Scientist: The target is the RsbT co-antagonist protein RsbRD N-terminal domain-containing protein from Desulfuromonadales, possibly just one domain of it: MNKDNVLNVLEQSADKTQNFLAAWKRGVDFLGGHLFGPATTQEARDKDQLRPLRDQVEEVFARESGGEEQLLAAMVSFYDPAWGEELAARIDCYKSFCGLTFNLDHERVEVLCELLRNFEGWSEL

The starting design is an 87-residue minibinder: MELKDIAKRSKEEKRKLLAELLIKLEKDIKEKKKKAARKNLANAIKVIKVYFLEMGMDEEKVEKRLSKTSPERIIKIAKEILKAYEN

Co-folded model of the target and the binder:
Amino acid sequence: MNKDNVLNVLEQSADKTQNFLAAWKRGVDFLGGHLFGPATTQEARDKDQLRPLRDQVEEVFARESGGEEQLLAAMVSFYDPAWGEELAARIDCYKSFCGLTFNLDHERVEVLCELLRNFEGWSEL
Amino acid sequence: MELKDIAKRSKEEKRKLLAELLIKLEKDIKEKKKKAARKNLANAIKVIKVYFLEMGMDEEKVEKRLSKTSPERIIKIAKEILKAYEN
């Protein structure tokens, strides 16, 4: 009984970790690799190699570039919830959960769904 | 700390070691002490490896699976092993 639980957790962990990374990479490819690093999506083997880069992300929001800000703020929130919340406050669409996806196309919505489904925290280890 | 040193310990000693490592690891993460957290994580992974090897799992399979496992998930596995040690 207890051995089966430990084995089940071990088996599920690899899938969720890889599924989160795959979705993260798709989001990075949508938004632009210059916003995340230090690796590229081809090189990265874990999410910590594709962290949001503060100066580059803040530049996007300073320029008021529009539609990319919504997905970007959402992705930042997985890495740093306080920073993501602060970015989202600059975008009215995040004031309502039901409005979260209104301006996102289907593919970007799928990225967010997979991130939420597979997220287990971000310890930066 | 080496796997052989861990394997020599009693079940209760392994349980206490893993519990202490987990407490330190979670504290280090909250305090953003990355170097200490990585050290405690590495040691926790070694205790986890010993547990699976003593269950009879193939060493190569254990290593491959754990290398793909995020730190957050390692903590969850460690907690399940602690429950198993209490039986």

Colleague: The structures and binding effects are plausible, but all are computed rather than measured.

Scientist: Binder R73, in helix 5, forms a salt bridge with target E120, hydrogen-bonds to Q12 and rests against S13. Is R73K a gain-of-affinity swap?

Colleague: No, predicted affinity falls, so the starting design remains the running best. The mutant has no reliable pose to inspect. Since lysine keeps the positive charge, arginine's reach or its broad hydrogen-bonding tip may matter too.

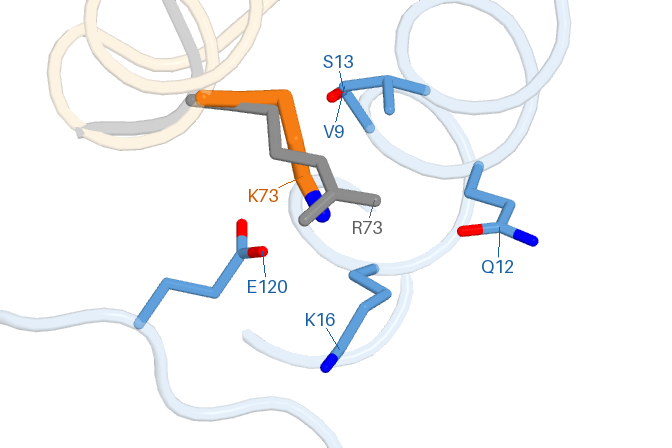
R73K overlaid on the earlier pose, with the old side chain gray, the new one orange, and target V9, Q12, S13, K16 and E120 blue. The close-ups each come from a single predicted structure, whose polar contacts are dashed; a bond that most other predictions lack is treated as absent in the text.

Scientist: Binder T69, in a loop, only grazes target S13 and T17. What does T69I do to affinity?

Colleague: It raises predicted affinity greatly, and becomes the running best. I69 sits against target S13 and A14. Binder R73 trades target Q12 for a hydrogen bond to the N118 backbone, and binder R65 leaves target A14. The larger nonpolar side chain probably fills space along the target helix that threonine leaves open.

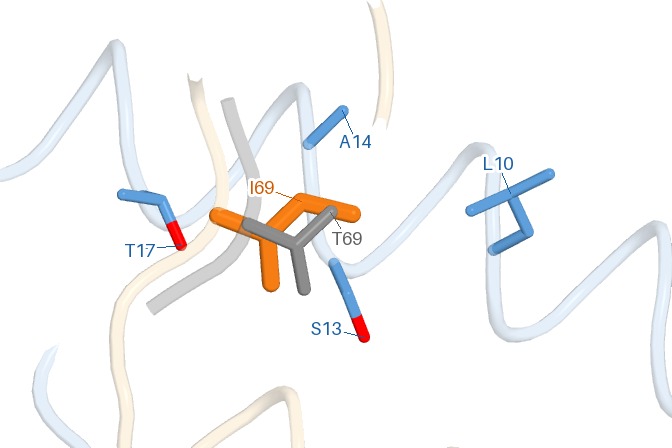
T69I beside target L10, S13, A14 and T17.

Scientist: Binder A37, in helix 3, lightly touches target L125. What's the likely effect of A37I?

Colleague: Likely a large loss in predicted binding, so alanine stays. No dependable complex emerges, and I can only suggest that a bulky, branched side chain lacks room beside the target's tail.

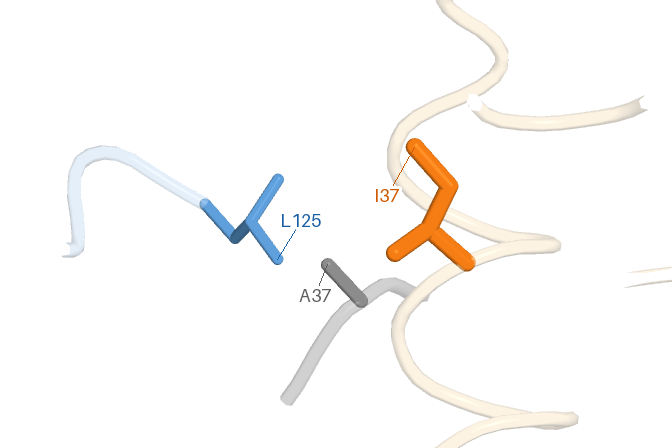
A37I overlaid on the earlier pose, near target L125.

Scientist: Binder R73 now bridges to target E120, hydrogen-bonds to the N118 backbone, and touches S13 and the similarly charged K16. Does R73Y compromise binding relative to the running best?

Colleague: Yes, severely in the predictions, so it is dropped. Y73 lies against target V9, Q12, S13, K16 and E120, but the salt bridge and backbone hydrogen bond are gone. Broader packing and relief from the like charge apparently cannot make up for them.

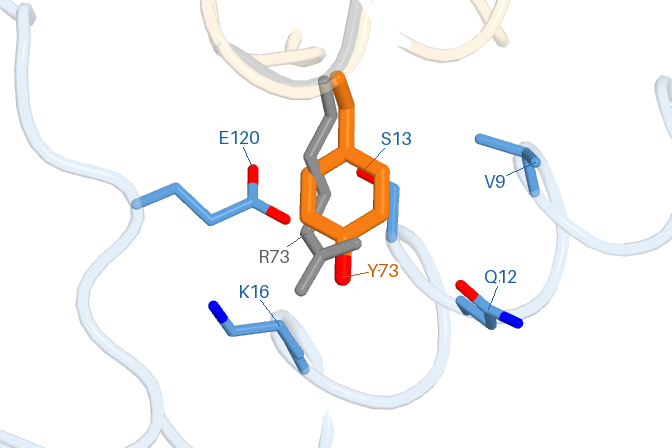
R73Y with the old binder overlaid on the new pose, near target V9, Q12, S13, K16 and E120.

Scientist: Binder I29, in helix 2, leans on target S123 and L125. Is I29S a gain-of-affinity swap?

Colleague: No, computed affinity drops sharply, and I29 stays. The mutant cannot be placed with confidence, but a small polar serine would plausibly remove nonpolar cover from target L125.

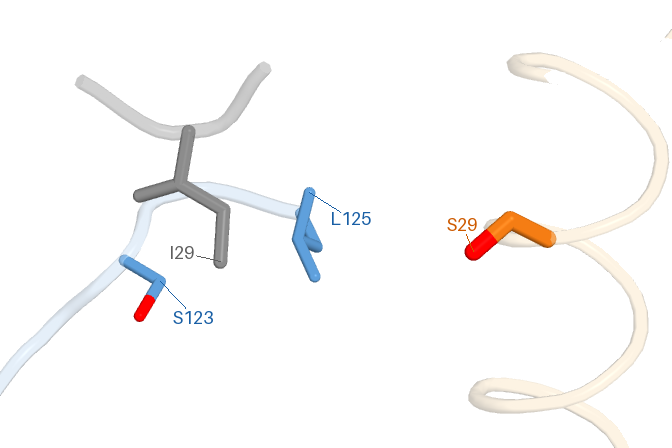
I29S overlaid on the earlier pose, near target S123 and L125.

Scientist: Binder R65, in helix 4, contacts target L10 and forms a salt bridge with E11. What does R65L do to affinity?

Colleague: It raises predicted affinity, making T69I/R65L the running best. L65 keeps the contact with target L10 and gives up the salt bridge. Target L7 now meets binder M57 instead of F52 and M55. A nonpolar neighbor for target L10 seems to be worth more than that charge pair.

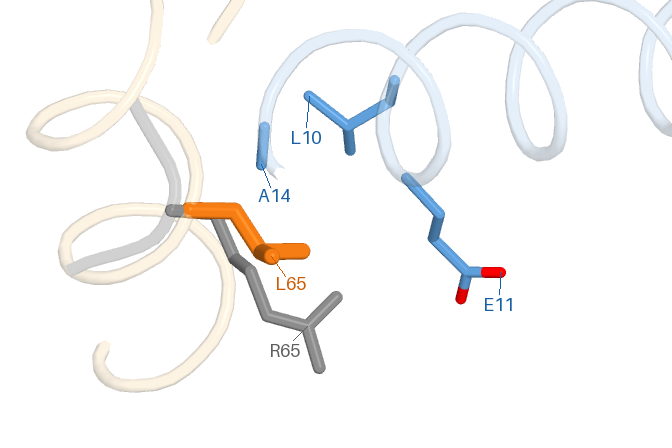
R65L beside target L10, E11 and A14.

Scientist: Binder E72, in helix 5, forms a salt bridge with target K47, lies along E120 through S123, and hydrogen-bonds to the side chain and backbone of S123. What's the likely effect of E72N?

Colleague: A large loss in binding is expected, so E72 stays. The mutant's pose is uncertain. Asparagine is shorter and neutral, so it probably cannot link target K47 and S123 as glutamate does.

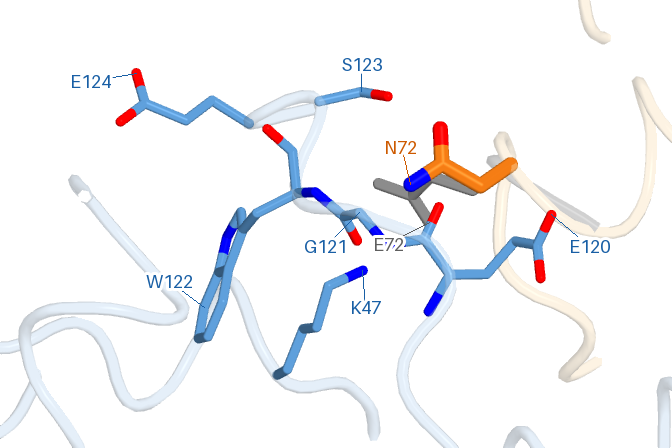
E72N overlaid on the earlier pose, near target K47 and E120 through E124.

Scientist: Binder I69 rests on target S13 and A14. Does I69M compromise binding relative to the running best?

Colleague: Yes, modelled binding is far weaker, and I69 stays. M69 merely brushes target L10 and S13, and neighboring binder S70 loses its packing against target T17. Being nonpolar appears insufficient here, and isoleucine's branched shape may fit better than a long, flexible chain.

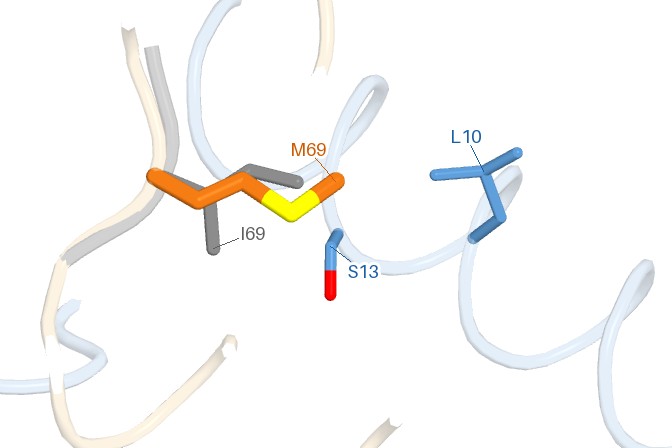
I69M with the old binder overlaid on the new pose, near target L10 and S13.

Scientist: Back at binder E72, which links target K47 and S123, is E72T a gain-of-affinity swap?

Colleague: No, it greatly reduces predicted affinity and is set aside. T72 touches only target E120, without the salt bridge or hydrogen bonds. Binder L41 gains contact with target L125, but that seems poor compensation for the lost reach and charge.

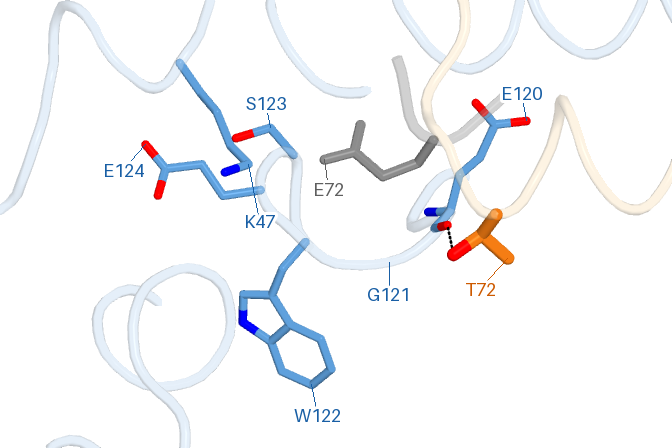
E72T beside target K47 and E120 through E124.

Scientist: With R65L in place, binder R73 still engages target S13, K16, N118 and E120. What does R73Y do to affinity in this background?

Colleague: It lowers predicted affinity steeply again, this time without a trustworthy pose, so R73 stays. Taken with the lysine mutant, this suggests the site favors arginine's particular combination of charge and shape.

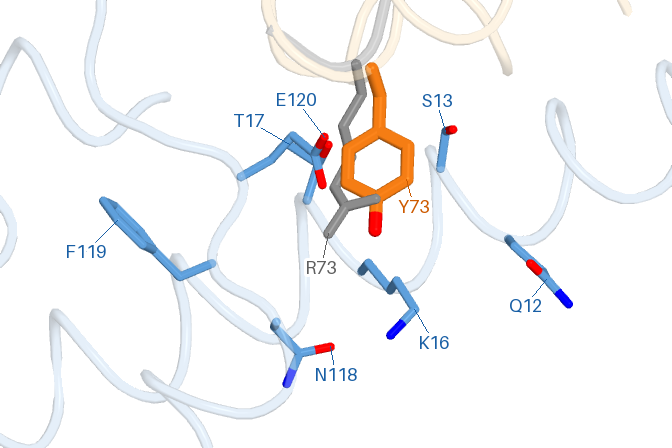
R73Y overlaid on the earlier pose, near target S13, K16, N118 and E120.

Scientist: Binder F52, in helix 3, presses against target V6 and L10. What's the likely effect of F52A?

Colleague: Likely a gain in binding, by the predictions, so T69I/R65L/F52A is the running best. A52 hardly reaches V6 and L10. However, binder Y51 now touches target M1 and hydrogen-bonds to its backbone, and binder M55 meets target N2. Removing the ring may let the target's N-terminus settle against helix 3, outweighing losses such as binder R73's hydrogen bond to target N118.

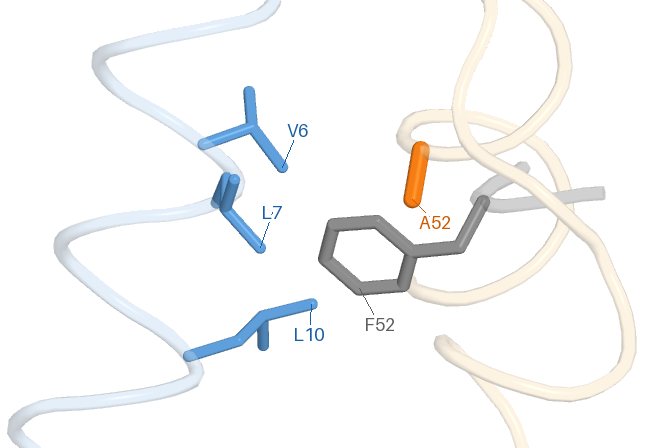
F52A beside target V6, L7 and L10.

Scientist: Binder M55, also in helix 3, touches target N2 and K3. Does M55E compromise binding relative to the running best?

Colleague: Yes, computed binding suffers badly, so M55 stays. E55 contacts target D4 and V6 and hydrogen-bonds to the V6 backbone, but it brings its negative charge close to that of D4. Binder Y51 loses target M1, and binder G56 loses its backbone hydrogen bond to target K3. Repulsion probably unsettles the target's N-terminus.

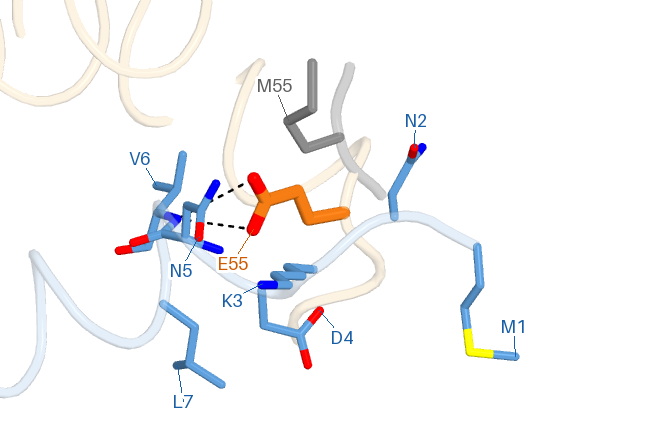
M55E beside target M1 through L7.

Scientist: Binder E72 still pairs with target K47 and hydrogen-bonds to S123. Is E72Q a gain-of-affinity swap?

Colleague: No, predicted affinity is much lower, and E72 stays. Q72 touches only target G121, and binder K76 also loses its salt bridge with target E120. Glutamine is nearly the same size as glutamate, which points to the charged carboxylate as the important feature.

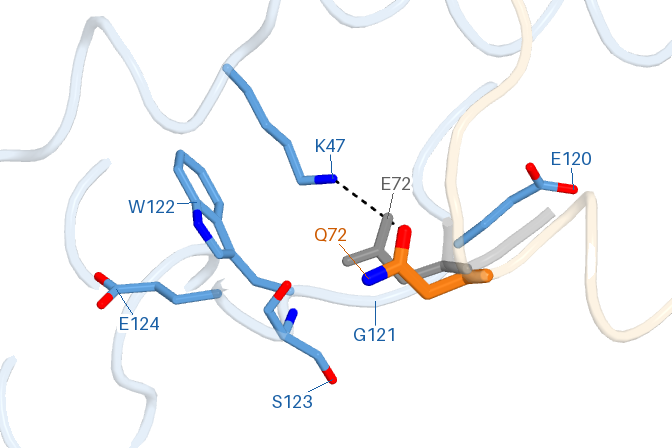
E72Q beside target K47 and E120 through E124.

Scientist: Binder L65 lies against target L10 and E11. What does L65D do to affinity?

Colleague: It lowers modelled affinity by a wide margin, so L65 stays. D65 loses that packing and puts a negative charge near target E11, and both effects probably contribute. Farther away, binder Y51 and G56 lose their hydrogen bonds to the target's N-terminus.

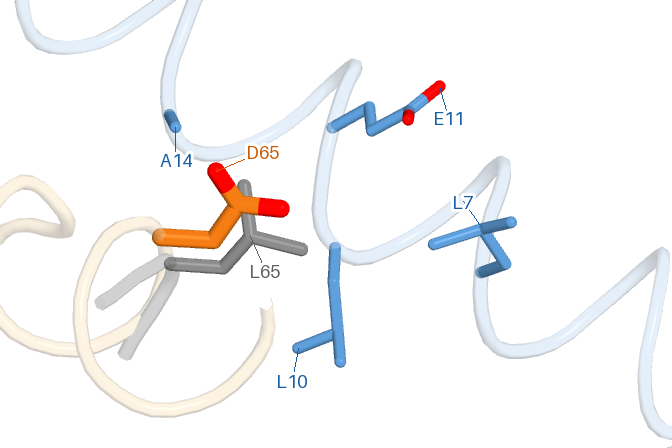
L65D beside target L7, L10, E11 and A14.

Scientist: Given binder E72's ties to target K47 and the loop from E120 to S123, what's the likely effect of E72H?

Colleague: Likely a large loss in predicted binding, leaving the running best unchanged. H72 touches target E120 and G121 and hydrogen-bonds to the S123 side chain, while binder R38 gains a hydrogen bond to the target's L125 backbone. Still, the links to K47 and the S123 backbone disappear, again suggesting a need for the carboxylate.

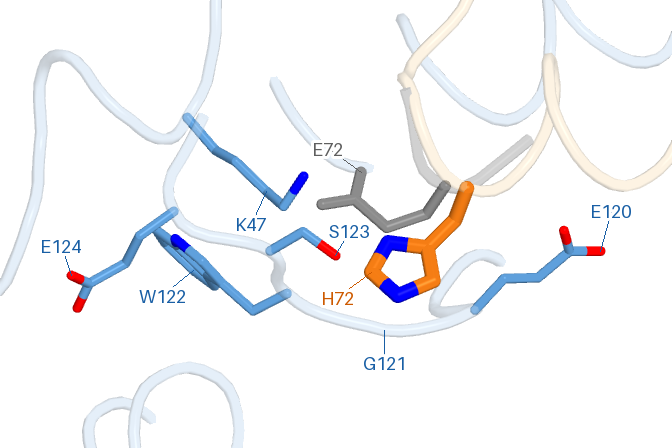
E72H beside target K47 and E120 through E124.

Scientist: Binder M57, in a loop, contacts target K3, V6, L7 and L10. Does M57V compromise binding relative to the running best?

Colleague: No, it's a predicted improvement and is carried forward. V57 touches only target V6. Binder M55 shifts from target N2 and K3 onto V6, binder I77 gains target S13, and binder G56 loses its hydrogen bond to target K3. A compact valine may let its neighbors fit better, though the contacts alone don't explain the gain.

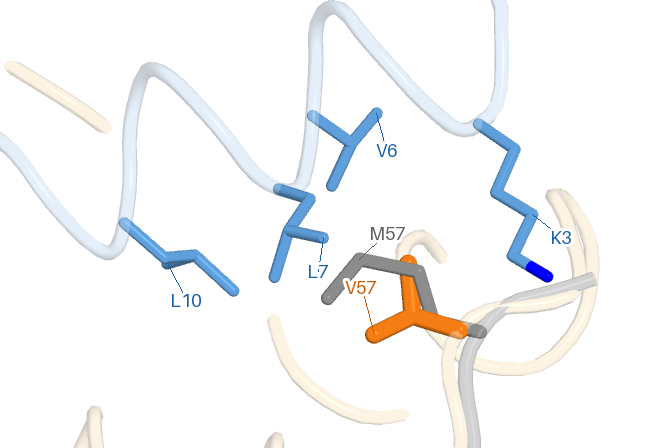
M57V beside target K3, V6, L7 and L10.

Scientist: Which design comes out best overall?

Colleague: T69I/R65L/F52A/M57V, which has a confidently modelled interface and is predicted to bind far better than the start. Its sequence is: MELKDIAKRSKEEKRKLLAELLIKLEKDIKEKKKKAARKNLANAIKVIKVYALEMGVDEEKVEKLLSKISPERIIKIAKEILKAYEN

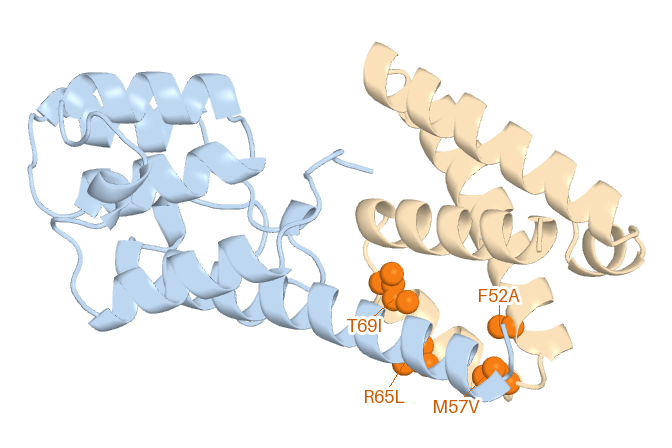
The whole final complex, with the target pale blue, the binder pale orange, and side chains that differ from the start as orange spheres.

Scientist: What does this target want from a binder?

Colleague: Around the target's C-terminal loop, the predictions favor specific charged side chains. Binder E72 links target K47 and S123, and binder R73 pairs with target E120, supported by binder K76. Every replacement tried at 72 or 73 fares worse, even the conservative ones. Beside target L125, they favor a substantial nonpolar residue at binder position 29 and a small one at 37.

Along the target's N-terminal helix, they favor nonpolar side chains of suitable shape: isoleucine at binder position 69 against target L10, S13 and A14, leucine at 65 against L10, and methionine at 55 and valine at 57 against V6. Alanine is preferred to phenylalanine at 52, perhaps because it lets binder Y51 reach target M1.

The predictions argue against acidic residues at binder positions 55 and 65, near target D4 and E11. They also argue against adding bulk just to touch more of the target, since tyrosine at 73 spreads wider yet fares far worse, while smaller residues at 52 and 57 improve expected binding.